A phenylalanine on a helix, with leucine and valine side chains nearby, marked the site on the target, the MGS-like domain of the carbamoyl phosphate synthase large chain from Sulfurisphaera tokodaii. All binding outcomes here were computed from predicted structures, and nothing was measured.

Target sequence: NKIPNKEGIALVYGTTNVEYLKIAAKNLIDYGITVYTLSEASIGIEEKSINDIIELIKNRKVEIVVTDGYLKHIDYEVRRIAVDYNIPIILNGRLGAEVTRAFSHPNVTYYEISEYGAGI

Starting 70-residue minibinder: SLYKSPGEPFLEFADDVEKNIVPSVSKKVRKGAIQSAKDAANAPPKKQDKKIKIFLKHLAAYNKLAFNGQ

Here is the predicted structure of the unmutated complex.
């Protein structure tokens, strides 16, 4: 789908790899989108309940979901409805941090030339 | 600025999809997920945003089939 619409929201939550989830949330905030977490697996930012998120997804307000993939039954309904509504869901905190970084800084440079020893 | 290679998580995702066949995911959708992840990992900086957007579309399609096969 399209780059996340700034008028929508992003959902970031989880209990494993929380430091990466917080990075993803910060990147999305820096991008300019409103970010919520789940009360049931909060990363310490503004919370919404599972039921609130389900309604936001049904109303096409959620642009992306980033989580750690270790919550099993706790977030099943959220993952199910996100998939059914074709919302991108990332089930790995590190991947989430890297994907969201590109939205904030689309032309990030990471010393690629020095890795090859060119010295240019 | 990143503390790790920005391509690494995309390549790890591609490798995981390649090694862990999910029967409900068609060959076309699986290949798309793998290739779009590799393309995002290897994209030059000025094209990375576009490649990540393409990857997200493939990821959504992959997840839909993988989840329904659970």
């Amino acid at each position: 789908n399209k780059i996340p619409n700034k008028e929508g929201i992003a959902l970031v939550y989880g209990t494993t790899n929380v430091e990466y989830l917080k990075i993803a949330a910060k990147n999305l905030i820096d991008y300019g989108i409103t970010v919520y977490t789940l009360s049931e697996a909060s990363i310490g930012i503004e919370e919404k309940s599972i039921n609130d998120i389900i309604e936001l997804i049904k109303n096409r307000k959620v642009e992306i979901v980033v989580t750690d993939g270790y919550l099993k039954h706790i977030d099943y309904e959220v993952r199910r409805i996100a998939v059914d509504y074709n919302i991108p869901i990332i089930l790995n905190g590190r991947l989430g941090a890297e994907v969201t970084r590109a939205f904030s800084h689309p032309n990030v440079t990471y010393y690629e030339i020095s890795e090859y020893g060119a010295g240019i | 600025s990143l503390y790790k290679s920005p391509g690494e998580p995309f390549l790890e995702f591609a490798d995981d999809v390649e090694k862990n066949i999910v029967p409900s995911v068609s060959k076309k959708v699986r290949k798309g997920a793998i290739q779009s992840a590799k393309d995002a990992a290897n994209a030059p900086p000025k094209k990375q945003d576009k490649k990540i957007k393409i990857f997200l579309k493939h990821l959504a399609a992959y997840n839909k089939l993988a989840f329904n096969g659970q």

In the starting model, the binder's first helix laid Pro9, Phe10 and Phe13 against target Leu95, while its Glu8 and Glu12 formed salt bridges with target Arg94. The binder's third helix set Leu56 against target Pro88, Val99 and Phe103, then ran past target Asn86 to Arg80. Each mutant was made from, and compared with, the best design so far, termed the incumbent.

Changing binder phenylalanine 55 to isoleucine and alanine 60 to glutamine left predicted binding about as tight. Ile55 gave up the ring's contact with target Leu95, whereas Gln60 hydrogen-bonded to the backbone of target Asn86, and the binder shifted. Loss and gain may have cancelled, and neither replacement was kept.

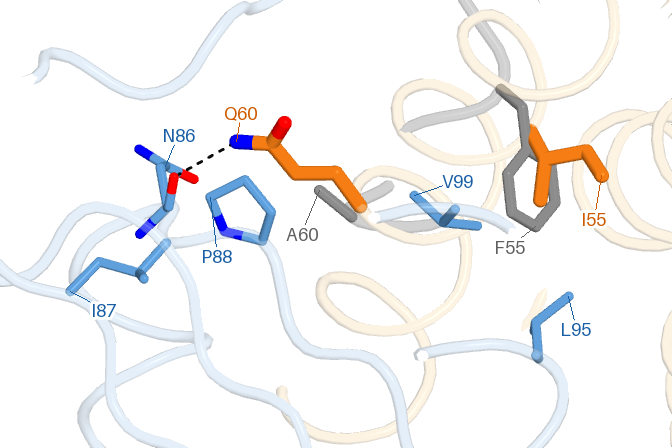
Phenylalanine 55 to isoleucine and alanine 60 to glutamine, with old side chains gray, new ones orange, and target residues including Asn86 and Leu95 blue. Only one of the repeated predictions is pictured each time, with dashes for its possible hydrogen bonds; the text goes by what most predictions agree on, which may be fewer bonds.

For this binder, alanine 60 to threonine was predicted to help binding greatly. Alanine had only grazed target Asn86, but threonine packed against it, suggesting that a small branched side chain filled a gap. Binder Phe67 also exchanged contact with target Tyr76 for a backbone hydrogen bond to Arg80. This mutant became the incumbent.

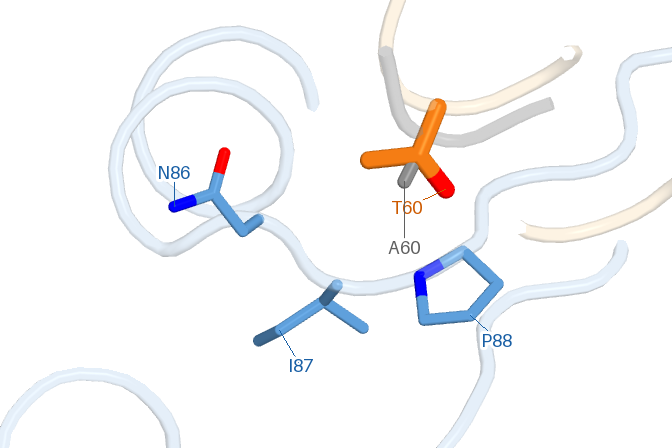
Alanine 60 to threonine, beside target Asn86, Ile87 and Pro88.

The computed consequence of asparagine 63 to serine was a loss in binding. Asn63 had rested on target Ile89 and hydrogen-bonded to its backbone, whereas serine, in a shifted pose, merely brushed Ile89 and Val83. It was probably too short to reach the same backbone partner, and asparagine was retained.

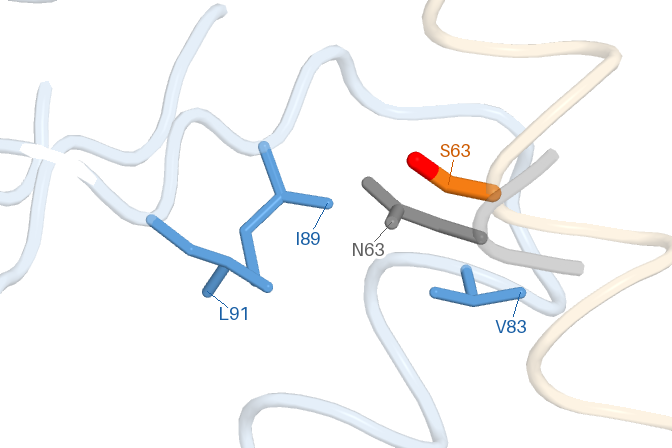
Asparagine 63 to serine, with target Val83, Ile89 and Leu91.

Glutamine 48 to arginine left modelled binding essentially as it was. Glutamine had hydrogen-bonded to target Arg101 and Tyr110, while arginine found no lasting partner. The binder moved, bringing its Asp49 and Ile52 onto target Ala102 and its Phe55 onto Val99, which may have compensated. The incumbent stood.

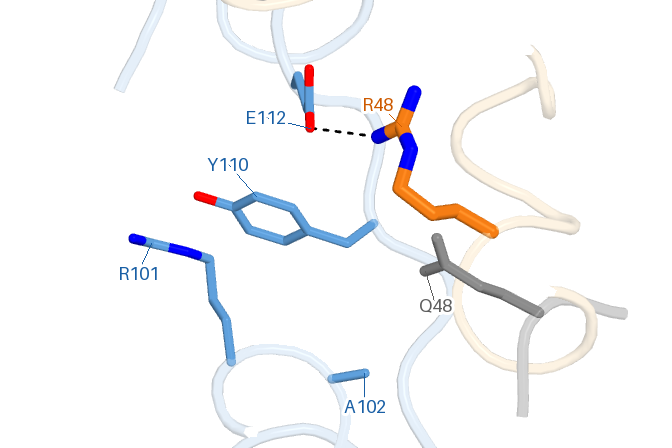
Glutamine 48 to arginine, near target Arg101, Ala102 and Tyr110.

When glutamine 48 to lysine was assessed, the mutant was predicted to perform like the incumbent. Lysine also lost the glutamine's hydrogen bonds, and the salt bridge from binder Glu8 to target Arg94 disappeared. These polar contacts apparently contributed little, perhaps because water could replace them. Lysine was not adopted.

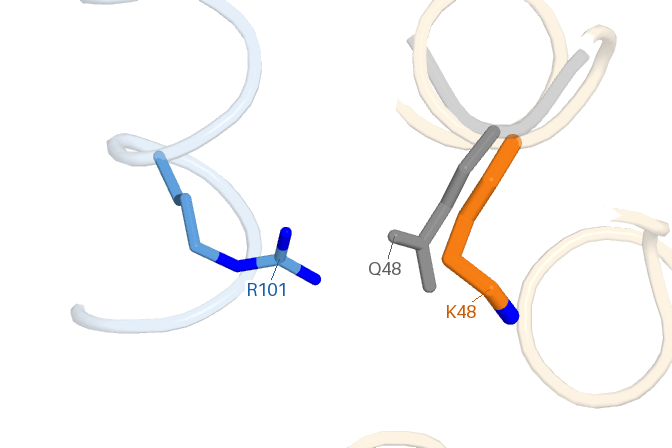
Glutamine 48 to lysine near target Arg101, with the earlier binder superposed on the new pose.

Together, phenylalanine 10 to arginine and threonine 60 to glutamate left the binder with far lower predicted affinity. Phe10 had covered target Leu95 and Val99, but arginine held no stable contact. Position 60 left target Asn86 for a hydrogen bond to Asn1, and the binder sat differently altogether. Charge may have suited neither packing site, although the effects were not separated. Both replacements were dropped.

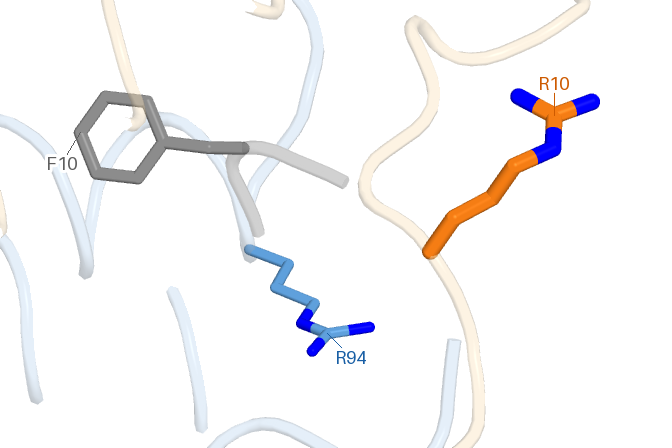
Phenylalanine 10 to arginine near target Arg94, with the earlier binder superposed on the new pose.

Phenylalanine 10 to glutamate with asparagine 63 to phenylalanine was expected to hinder binding severely. The mutant could not be placed reliably, so its contacts were unknown. Plausibly, a carboxylate was a poor match for target Leu95 and Val99, and a phenyl ring could not hydrogen-bond to the Ile89 backbone. The incumbent was retained.

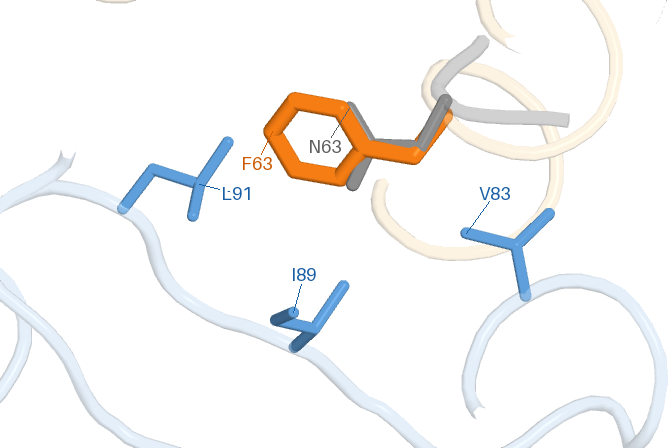
Asparagine 63 to phenylalanine, with target Val83, Ile89 and Leu91.

For serine 1 to phenylalanine with glutamate 12 to threonine, the predicted effect on complex formation was a large loss. Neither residue at position 1 engaged the target consistently, whereas Thr12 forfeited the salt bridge to target Arg94. The missing charge pair was the likelier cause, though it was not tested alone. Neither replacement was carried forward.

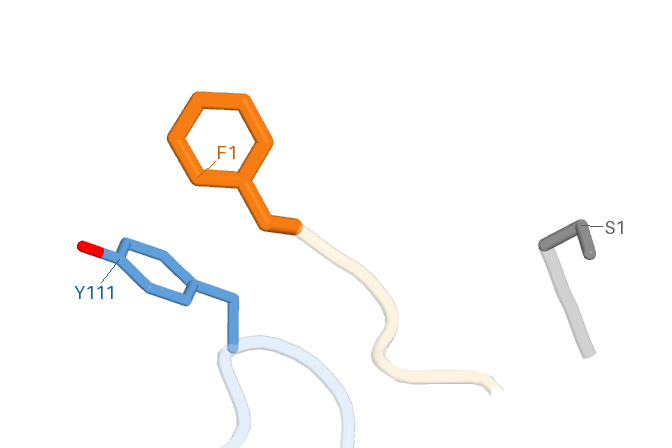
Serine 1 to phenylalanine near target Tyr111, with the earlier binder superposed on the new pose.

Leucine 56 to serine greatly weakened computed binding. Leucine had nestled among target Pro88, Ile90, Val99 and Phe103, whereas serine only skimmed Phe103. A small hydroxyl side chain presumably left this hydrophobic patch unfilled. New contacts in the shifted pose, including binder Leu2 on target Tyr20, did not make up the difference, and Leu56 stayed.

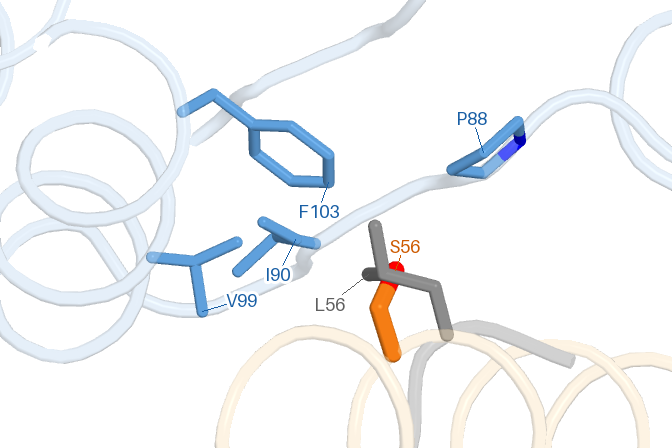
Leucine 56 to serine, among target Pro88, Ile90, Val99 and Phe103.

With isoleucine 52 to glutamate, the binder was predicted to underperform the incumbent by a wide margin. Isoleucine had lain against target Val99 and Phe103. Glutamate met Ala102 instead, as the binder moved and its Gln48 lost the hydrogen bond to target Arg101. The cost of burying a charge on this nonpolar surface was a likely explanation, and the mutant was set aside.

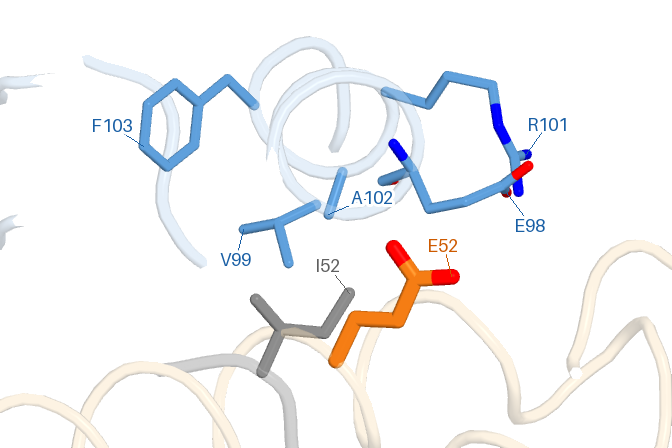
Isoleucine 52 to glutamate, facing target Val99, Ala102 and Phe103.

Lysine 53 to methionine with lysine 64 to asparagine left the modelled complex about as tight as before. Methionine kept contact with target Ile3 and traded a hydrogen bond to the Asn1 backbone for packing on Phe103, possibly an even exchange. Despite a shift in pose, binder Asn64 reproduced the lysine's contact with target Val83 and hydrogen bond to Asn86. The incumbent was unchanged.

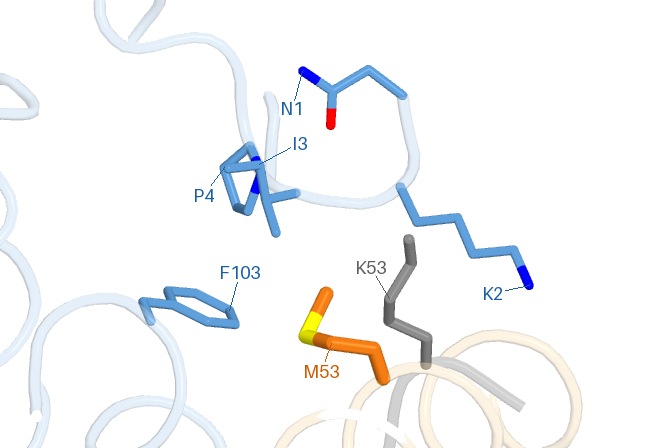
Lysine 53 to methionine, near target Asn1, Ile3 and Phe103.

Isoleucine 52 to valine with lysine 53 to threonine helped predicted binding substantially. Valine touched target Ala102 as well as Val99 and Phe103, while position 53 moved from target Asn1 and Ile3 to Lys2. Binder Phe55 also reached target Val99. The smaller side chains may have let the helix settle more snugly, although neither could be credited alone. Both entered the incumbent.

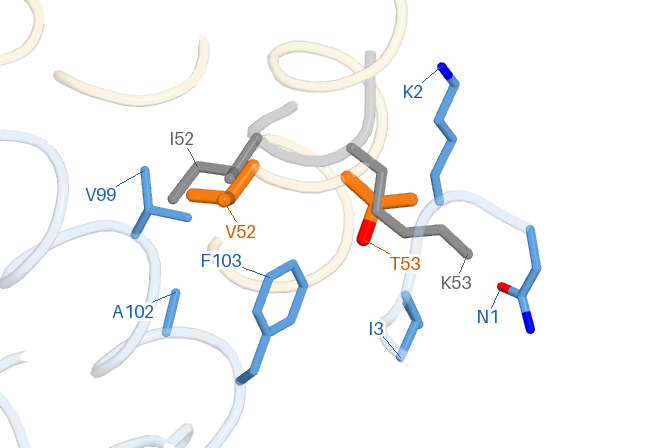
Isoleucine 52 to valine and lysine 53 to threonine, with target Lys2, Val99, Ala102 and Phe103.

The consequence of lysine 4 to valine with glycine 7 to tyrosine was a loss of computed affinity. Lys4 had made glancing contact with target Tyr111, and valine was similarly marginal near Arg94, Tyr110 and Ile113. Position 7 had no persistent partner either way. The contacts did not explain the result, and the pair was discarded.

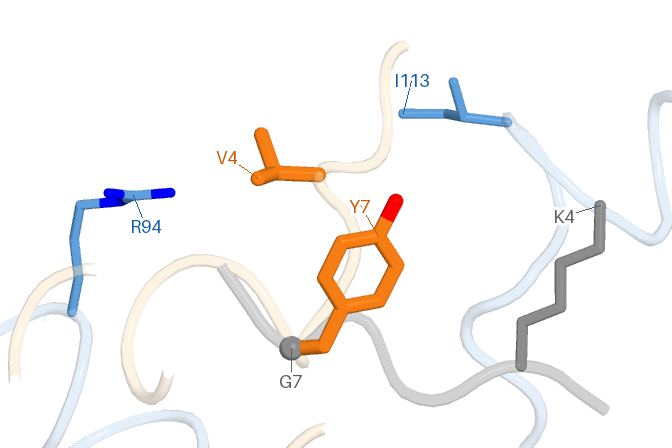
Lysine 4 to valine and glycine 7 to tyrosine near target Arg94 and Ile113, with the earlier binder superposed on the new pose.

Serine 5 to lysine with threonine 53 to arginine made no appreciable difference to predicted binding. Position 5, in a loop, formed no steady contact before or after. Arg53 lay along target Ile3 and Phe103 instead of Lys2, its long aliphatic stem perhaps supplying equivalent packing. Neither replacement was kept.

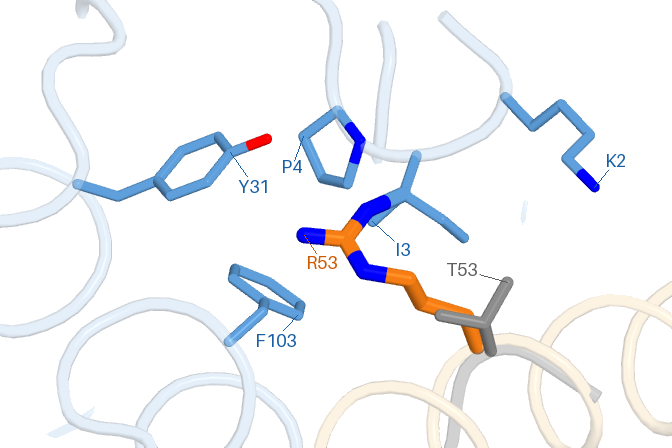
Threonine 53 to arginine, beside target Lys2, Ile3 and Phe103.

On assessment of valine 52 to aspartate with threonine 60 to glutamate, the binder fell far behind the incumbent in the predictions. No dependable pose emerged. Acids had replaced the side chains that packed on target Val99, Ala102 and Phe103 and on Asn86. The result echoed the earlier mutants with acids at these positions, without showing which mattered more, and the incumbent stood.

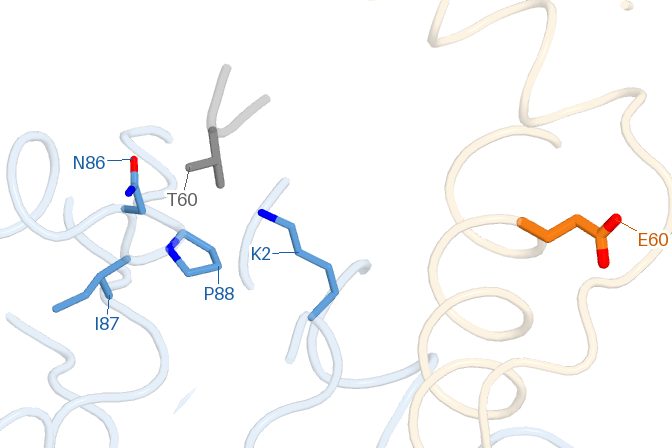
Threonine 60 to glutamate near target Lys2, Asn86 and Pro88, with the mutant superposed on the earlier pose.

Glutamine 48 to arginine with aspartate 49 to methionine was predicted to leave the binder holding the target more tightly. Position 48 gave up its hydrogen bond to target Arg101, packing instead on Ala102 and bonding to the backbone of Pro106 and Val108. Where aspartate had scarcely reached the surface, methionine lay against target Ile3 and Phe103. Arginine alone had been neutral in an earlier background, so the gain may have come from the nonpolar methionine or from the combination. Both were carried forward.

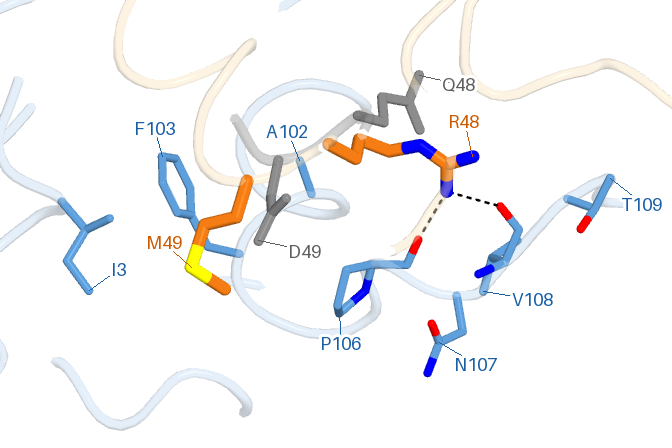
Glutamine 48 to arginine and aspartate 49 to methionine, with target Ile3, Ala102, Phe103, Pro106 and Val108.

For this binder, threonine 53 to alanine was computed to be neutral for binding. Threonine had by then spanned target Asn1, Lys2 and Ile3, of which alanine kept only Ile3. Binder Leu56 picked up target Lys2, while binder Met49 lost Ile3. Position 53 again appeared tolerant, and threonine remained.

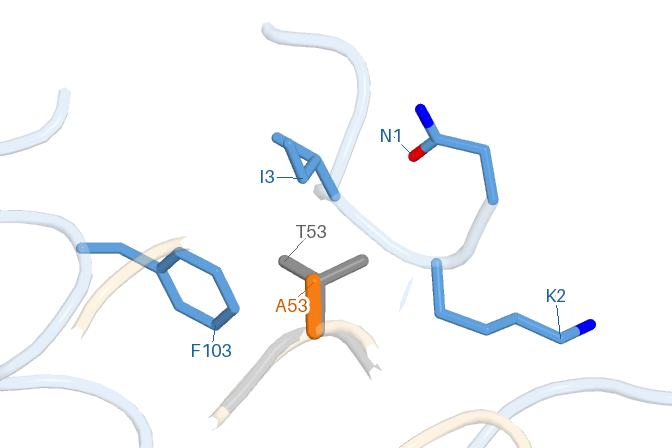
Threonine 53 to alanine, near target Asn1, Lys2, Ile3 and Phe103.

The best design overall differed from the start by Arg48, Met49, Val52, Thr53 and Thr60, all in the third helix. It was predicted to bind far better than the starting design, with a confidently modelled interface.

Final sequence: SLYKSPGEPFLEFADDVEKNIVPSVSKKVRKGAIQSAKDAANAPPKKRMKKVTIFLKHLTAYNKLAFNGQ

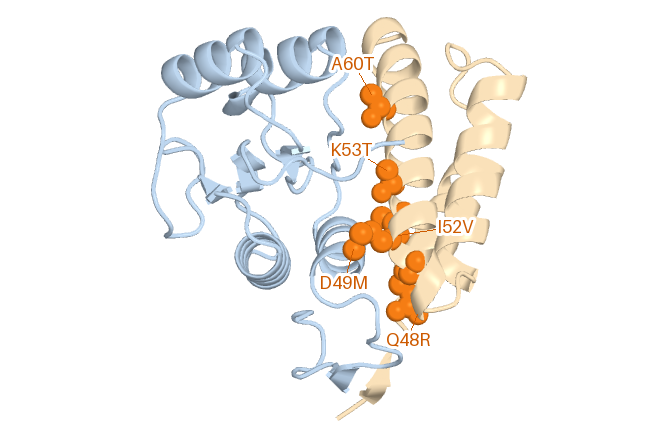
The whole final complex, with the target pale blue, the binder pale orange and side chains differing from the start as orange spheres.

Taken together, the predictions favored a binder that covered target Pro88, Ile90, Val99, Ala102 and Phe103 with nonpolar side chains: leucine at 56, a compact aliphatic residue at 52, and methionine at 49, accompanied by an Arg48 that reached the target backbone. From the first helix, Phe10 extended this cover to target Leu95 and Glu12 paired with target Arg94, although both were altered only in double mutants.

Further along the third helix, the models preferred polar residues of fitting size, with threonine at 60 against target Asn86 and asparagine at 63 bonded to the Ile89 backbone. Position 53 accepted varied side chains, and asparagine appeared able to stand in for lysine at 64. The predictions argued against an acid at 52 and against shortening 56 or 63 to serine. On the less direct evidence of paired replacements, they also disfavored a charge at 10, glutamate at 60, removal of the acid at 12, and valine at 4 combined with tyrosine at 7.